Biochemist: The target is a DUF7716 domain-containing protein from Comamonadaceae: MKNLIELKHAIKSIEKQNGWLYTKESEKLKENSEVFFYTADLNLAPDEEKTIRKKYAEEGFFPYLTKEDIEDIIENLTEQAENPSINDYIKAIIFFHENDAFIEI

The starting nanobody, numbered sequentially along its chain: QVQLVESGGGLVQAGGSLRLSCAASGSIFDVIRLGWYRQAPGKQRELVAAILEDISTIYADSVKGRFTISRDNAKNTVYLQMNSLKPGDTAVYYCNLRKMSGSTLLRYWGQGTQVTVSS

Predicted starting complex, target first:
């Protein structure tokens, strides 16, 4: 079992996370969505890495964004808005995932 | 570097069908997400359909039962079969490919193909 945490905690602790945020595509993201971070093992061959991703996909989890993407999204929203809520950050994360661009408010 | 070229758009009467194609300049075997998005004038781009990790497909609620996404790895091509078209399906349709490269997410977009559905 991977180390599942709630999305709100992932956002609050983003500086301590590494690698790729994995999420369930069957559900809309919200603050209590269960997520985890996965860091690729540089010693794995490409097909070994694909096998790991397929294992997570069979459990319903797919790579969503990198830790670095999320840090950039958080920084961007913080510069645009005064005291964004967790839900404001989640909207910005979803927008970036769908548009490859930062949300504008 | 991957280039994506959409084709198959055009003008069609409501109730008709179109098949969009997206040809990739490289292998699509190892990609993590293949998707079709659309953008109508004055609206945000929205997901239409995606294939995730060769295992799962997802569809926007507005197209479920009418649209089918598929892929042909030998041709490095993704398809969108669009049936029972409605005027509300009028948009530019974009192909999107996402690839994991170590710790980097590589994102590629096509130039888009226009679909116009007349009443």
């Amino acid at each position: 079992m991977k180390n599942l945490i709630e999305l709100k905690h992932a956002i609050k602790s983003i500086e301590k996370q590494n690698g790729w945020l994995y999420t369930k595509e069957s559900e809309k993201l919200k603050e209590n969505s269960e997520v985890f971070f996965y860091t690729a093992d540089l010693n794995l061959a490409p097909d070994e890495e694909k096998t790991i991703r397929k294992k997570y996909a069979e459990e319903g989890f797919f790579p969503y964004l990198t830790k670095e993407d999320i840090e950039d999204i958080i920084e961007n929203l913080t510069e645009q808005a005064e005291n964004p809520s967790i839900n404001d950050y989640i909207k910005a994360i979803i927008f970036f995932h769908e548009n490859d661009a930062f949300i504008e408010i | 570097q991957v280039q994506l070229v959409e084709s198959g758009g055009g003008l069609v009467q409501a109730g008709g069908s179109l098949r969009l194609s997206c040809a990739a300049s490289g292998s699509i075997f190892d990609v993590i997400r293949l998707g079709w998005y659309r953008q109508a004038p004055g609206k945000q781009r929205e997901l239409v359909a995606a294939i995730l990790e060769d295992i799962s497909t997802i569809y926007a609620d507005s197209v479920k039962g009418r649209f089918t996404i598929s892929r042909d790895n030998a041709k490095n091509t993704v398809y969108l079969q669009m049936n029972s078209l409605k005027p509300g399906d009028t948009a530019v349709y974009y192909c999107n490919l996402r690839k994991m490269s170590g710790s980097t997410l590589l994102r590629y977009w096509g130039q888009g193909t226009q679909v116009t559905v007349s009443s």

Structural biologist: All the structures and binding changes here are computed predictions, not measurements.

Biochemist: The first round is S56A in the binder's CDR2, where serine rests against the target's Phe62. What happens?

Structural biologist: The modelled interface improves. Alanine keeps that contact, and a methyl group probably suits the aromatic ring better than a polar hydroxyl does. This variant becomes the current lead.

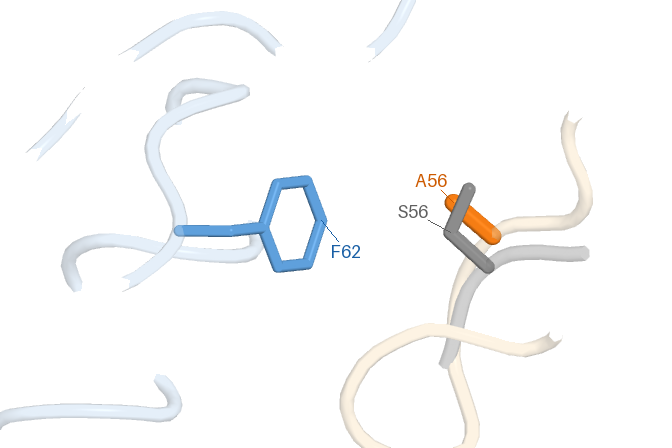
The S56A swap beside target Phe62, with the old side chain gray, the new one orange and target residues blue. Each close-up shows one of several predicted models, with close polar atoms joined by dashes; the description keeps to bonds found in a majority of the models.

Biochemist: Next is E53Y in CDR2. The glutamate lies against target Arg53, Ala57 and Phe62, and forms a salt bridge with that arginine.

Structural biologist: Predicted binding is reduced. Tyrosine touches target Ala57, Phe62 and Pro63, but the salt bridge is gone, and binder Ile32 also loses contact with the arginine. The extra aromatic surface apparently cannot replace the charge pair, so the swap is dropped.

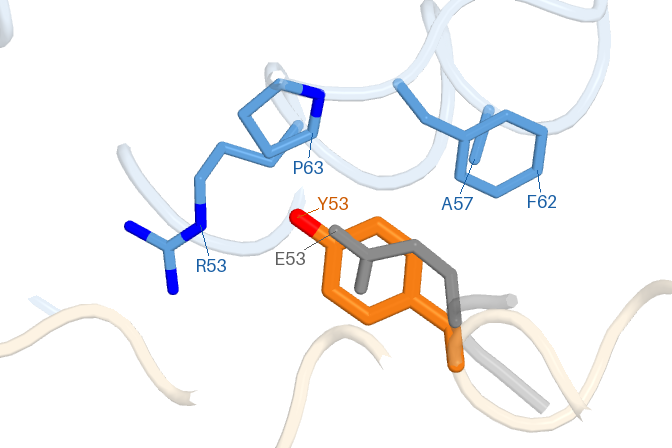
E53Y with target Arg53, Ala57, Phe62 and Pro63.

Biochemist: What about S103N in CDR3? The serine only grazes target Trp20 and Thr66.

Structural biologist: The predicted effect is strongly positive. Asparagine settles against target Ala40 and hydrogen-bonds to its backbone. Target Trp20 also gains a contact with binder Ile32 and a hydrogen bond from the backbone of binder Gly102. The longer amide side chain seems to anchor the loop, and it joins the current lead.

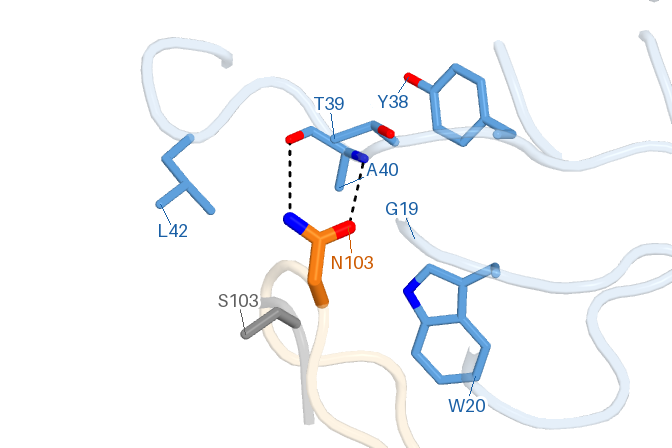
S103N with target Gly19, Trp20, Tyr38, Thr39, Ala40 and Leu42.

Biochemist: With that asparagine in place, how does E53Y fare? Again it replaces the glutamate paired with target Arg53.

Structural biologist: The modelled interface deteriorates sharply. Tyrosine touches target Arg53, Ala57, Phe62 and Pro63, but offers no negative charge. Binder Phe29 and Asp54 also lose their polar links to target Lys50. Both results suggest this basic patch favors an acid, and the glutamate stays.

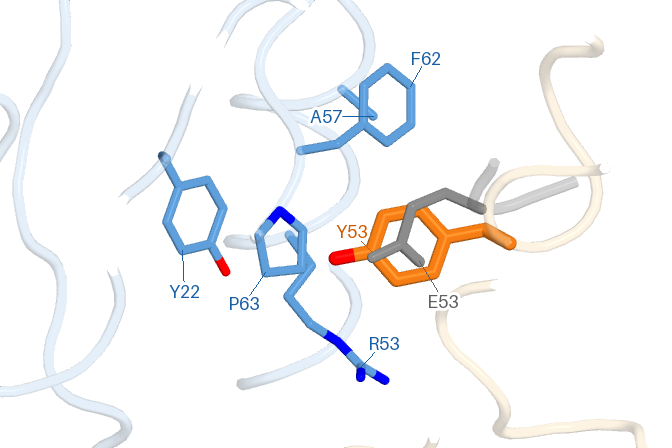
E53Y with target Tyr22, Arg53, Ala57, Phe62 and Pro63.

Biochemist: N103I replaces the asparagine bonded to the backbone of target Ala40. What is the outcome?

Structural biologist: Predicted binding is greatly reduced. Isoleucine leaves Ala40 and merely brushes target Trp20, Thr66 and Glu68. Its side chain is similar in size but cannot hydrogen-bond, which probably explains the loss. The current lead stands.

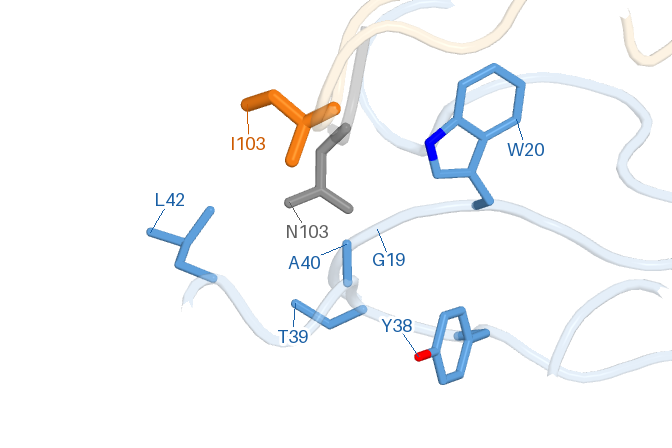
N103I with target Gly19, Trp20, Thr39, Ala40 and their neighbors.

Biochemist: Then comes M100F in CDR3. The methionine nestles among target Trp20, Arg53 and Pro63.

Structural biologist: That has a large negative predicted effect and is set aside. Phenylalanine still meets Trp20 and Arg53 but misses Pro63, and binder Arg98 loses its salt bridge to target Asp100. A flexible methionine may follow this surface in a way a rigid ring cannot.

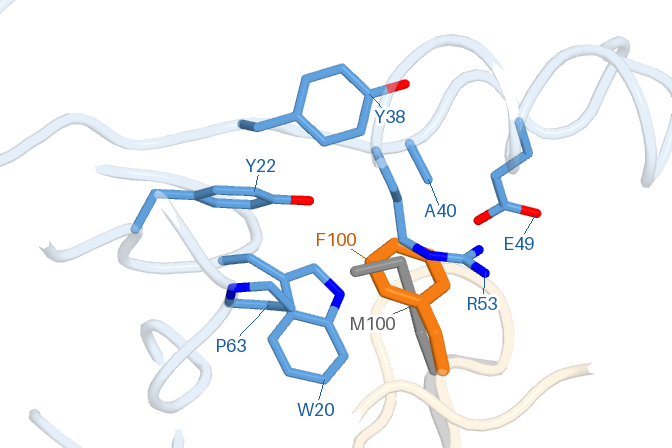
M100F with target Trp20, Arg53, Pro63 and surrounding residues.

Biochemist: Now N103S and T104S come together in CDR3. The asparagine holds target Ala40, while the threonine skims target Trp20 and Thr66.

Structural biologist: The modelled interface deteriorates markedly, so neither is kept. Binder Ser103 only grazes target Trp20 and Thr66, and binder Ser104 only Trp20. Losing the Ala40 bond is the likely cause, though this round cannot separate the two swaps.

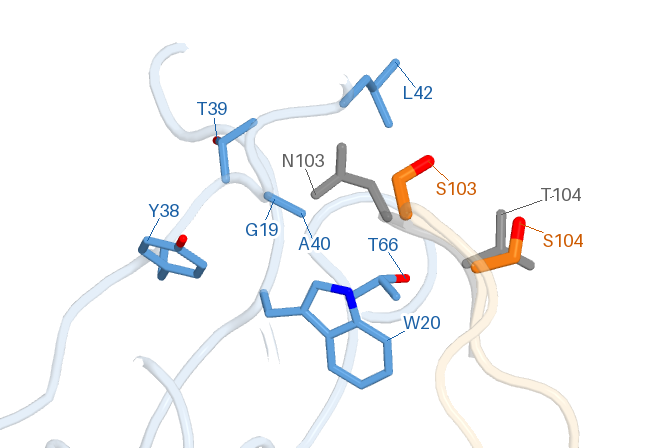
N103S and T104S with target Trp20, Ala40, Thr66 and nearby residues.

Biochemist: And N103H, exchanging the amide at target Ala40 for a polar ring?

Structural biologist: Predicted binding is reduced, and asparagine remains. Histidine leans on target Leu42 without making the Ala40 bond. Binder Ile32 also parts from target Trp20, and binder Asp54 from target Lys50. Polarity alone seems insufficient, so the reach and geometry of the hydrogen-bonding group probably matter too.

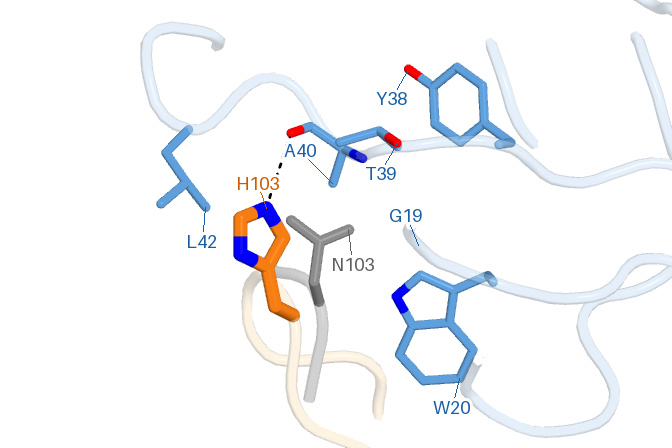
N103H with target Trp20, Ala40, Leu42 and their neighbors.

Biochemist: L105W enlarges a CDR3 leucine that sits against target Trp20. What follows?

Structural biologist: The predicted effect is strongly negative. Tryptophan touches target Trp20, Pro63 and Tyr64, even hydrogen-bonding to the Tyr64 backbone. However, binder Ile32 loses target Trp20 and Arg53, and binder Phe29 loses its backbone bond to target Lys50. The bulky ring may gain its contacts by displacing CDR1, and it is not carried forward.

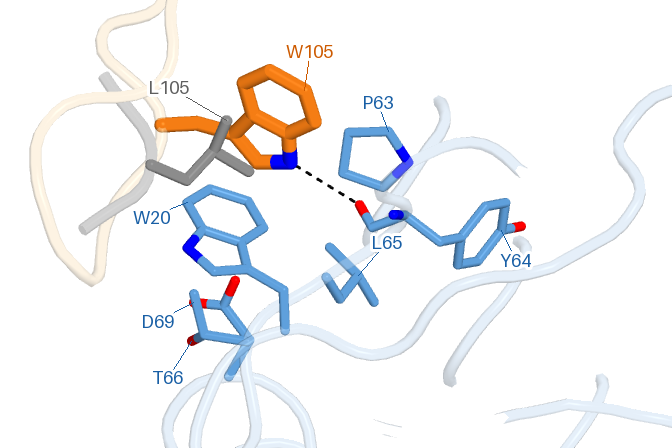
L105W with target Trp20, Pro63, Tyr64, Leu65, Thr66 and Asp69.

Biochemist: K99R and R107N are paired in CDR3. The lysine has no lasting target contact, while the arginine forms salt bridges with target Asp69 and Asp100.

Structural biologist: The modelled interface improves, and both enter the current lead. Binder Arg99 has no stable partner either, and binder Asn107 only grazes target Asp100. The salt bridges at 107 disappear, as does the one from binder Arg98 to target Asp100. Meanwhile, the binder's framework Arg45 adds hydrogen bonds to target Glu98 and Asn99. Those might compensate, but the contacts do not clearly explain the gain, and neither swap can be credited alone.

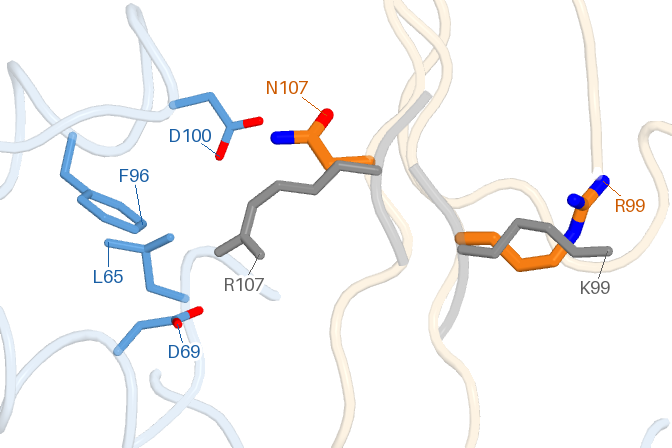
K99R and R107N with target Leu65, Asp69, Phe96 and Asp100.

Biochemist: What does G102V do? This CDR3 glycine hydrogen-bonds to target Trp20 through its backbone.

Structural biologist: It reduces predicted binding. Valine preserves that bond and reaches target Leu42, but neighboring binder Asn103 loses its hold on target Ala40. Glycine's flexibility may let the loop make both bonds at once, and it is retained.

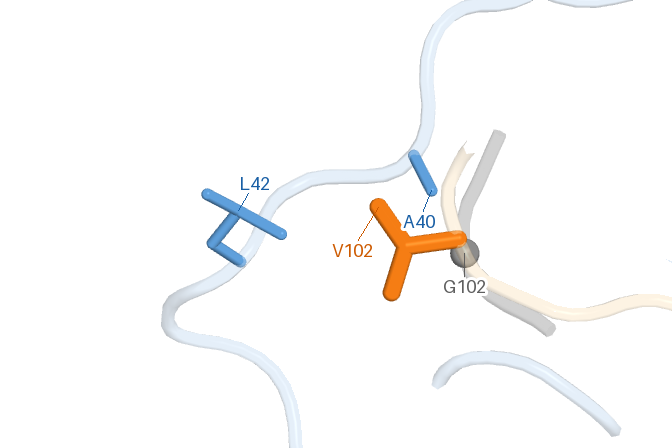
G102V with target Ala40 and Leu42.

Biochemist: In CDR1, R33T replaces an arginine that forms a salt bridge with target Glu25.

Structural biologist: The predicted effect is very negative, and the swap is discarded. This variant cannot be placed reliably on the target, so its contacts are unknown. Threonine is short and uncharged, and losing the Glu25 pairing plausibly removes an interaction that orients the nanobody.

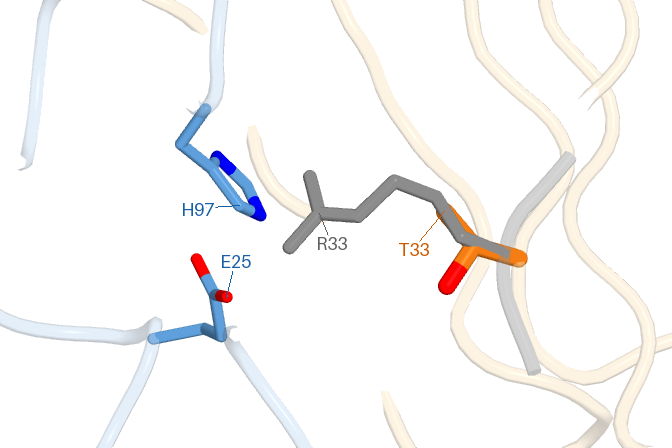
R33T overlaid on the current lead's pose, with target Glu25 and His97.

Biochemist: How about N103S on its own, taking away the asparagine at target Ala40?

Structural biologist: Predicted binding falls steeply, leaving the current lead in place. Serine makes only glancing contact with target Trp20, Thr66 and Glu68, and appears too short to bond with Ala40. This swap could therefore account for the earlier paired result without T104S.

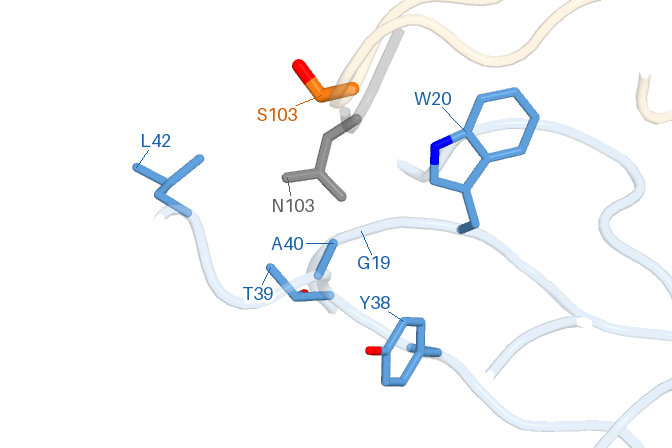
N103S with target Gly19, Trp20, Thr39, Ala40 and their neighbors.

Biochemist: Next are I58L in CDR2 and N107L in CDR3. The isoleucine brushes target Glu25, and the asparagine brushes target Asp100.

Structural biologist: The modelled interface deteriorates, and both are dropped. Binder Leu58 skims target Ser26, while binder Leu107 lies against target Asp100, a poor chemical match. Some contacts appear elsewhere, but binder Gln44 leaves target Phe95, and binder Arg45 loses its recently gained bonds to target Glu98 and Asn99. Weaker framework contact may be responsible, though either swap could cause it.

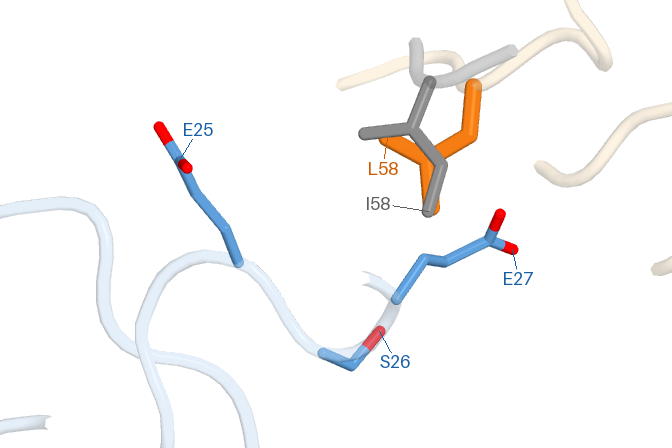
I58L with target Glu25, Ser26 and Glu27.

Biochemist: What does N103I do in the current lead, where asparagine still bonds to target Ala40?

Structural biologist: Again the predicted effect is strongly negative. Isoleucine hardly meets target Trp20, Thr66 and Glu68, and a new salt bridge from binder Asp30 to target Lys50 does not make up the difference. The Ala40 hydrogen bond seems important in both backgrounds, so asparagine stays.

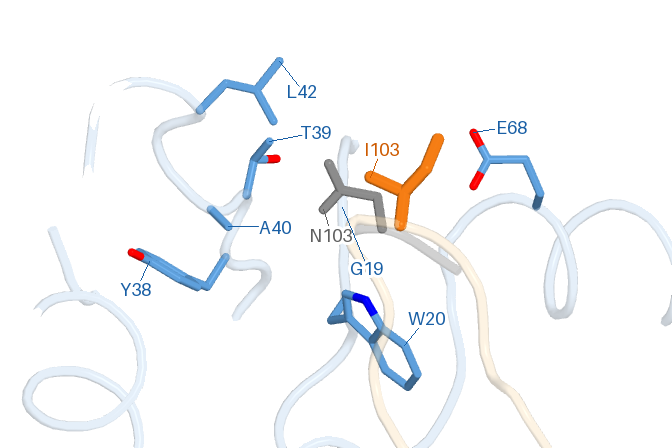
N103I with target Trp20, Ala40, Glu68 and nearby residues.

Biochemist: D54E lengthens a CDR2 aspartate that is only loosely in touch with target Lys50.

Structural biologist: Predicted binding is essentially unchanged. Glutamate reaches far enough to form a salt bridge with Lys50, but pairing two flexible side chains may gain little once lost hydration and mobility are paid for. The swap is not adopted.

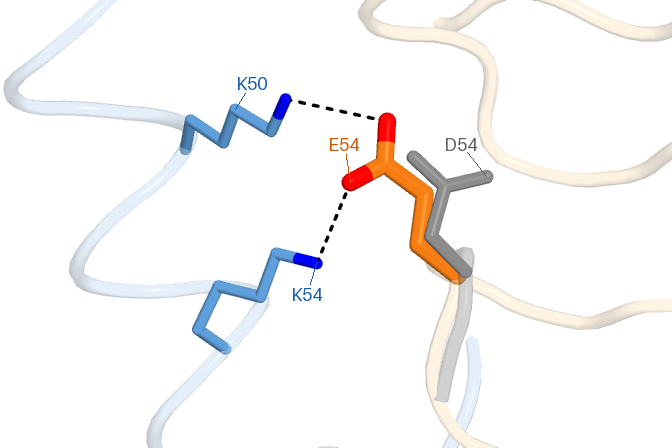
D54E with target Lys50 and Lys54.

Biochemist: Which design comes out best overall?

Structural biologist: The one carrying S56A, S103N, K99R and R107N. Its interface is confidently modelled, and its predicted binding is much improved over the start: QVQLVESGGGLVQAGGSLRLSCAASGSIFDVIRLGWYRQAPGKQRELVAAILEDIATIYADSVKGRFTISRDNAKNTVYLQMNSLKPGDTAVYYCNLRRMSGNTLLNYWGQGTQVTVSS

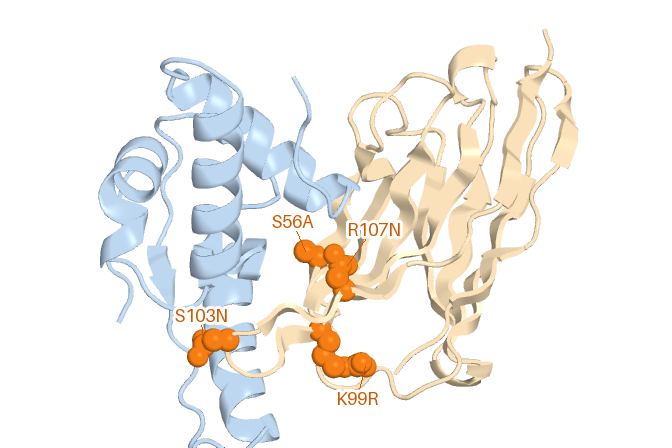
The final complex, with the target pale blue, the binder pale orange and the changed side chains as orange spheres.

Biochemist: So what does this target want from a binder?

Structural biologist: The predictions favor a hydrophobic center held by well-placed polar contacts. Binder Ile32, Met100 and Leu105 cover target Trp20, while binder Leu52 and a small, nonpolar Ala56 meet target Phe62. In CDR3, they favor asparagine at 103 for the backbone of target Ala40, with a flexible glycine at 102. They also favor a positive arginine at binder position 33 for target Glu25, and a negative glutamate at binder position 53 for target Arg53. Binder Gln44, Arg45, Arg98 and Trp109 engage the target stretch from Phe95 to Asp100, although no swap tests them directly.

The predictions argue against aromatic rings at binder positions 53, 100 and 105, valine at 102, threonine at 33, and serine, isoleucine or histidine at 103. Salt bridges differ in value: those to target Glu25 and Arg53 appear important, while the ones from binder position 107 seem dispensable alongside K99R, and adding one to target Lys50 brings no clear predicted gain.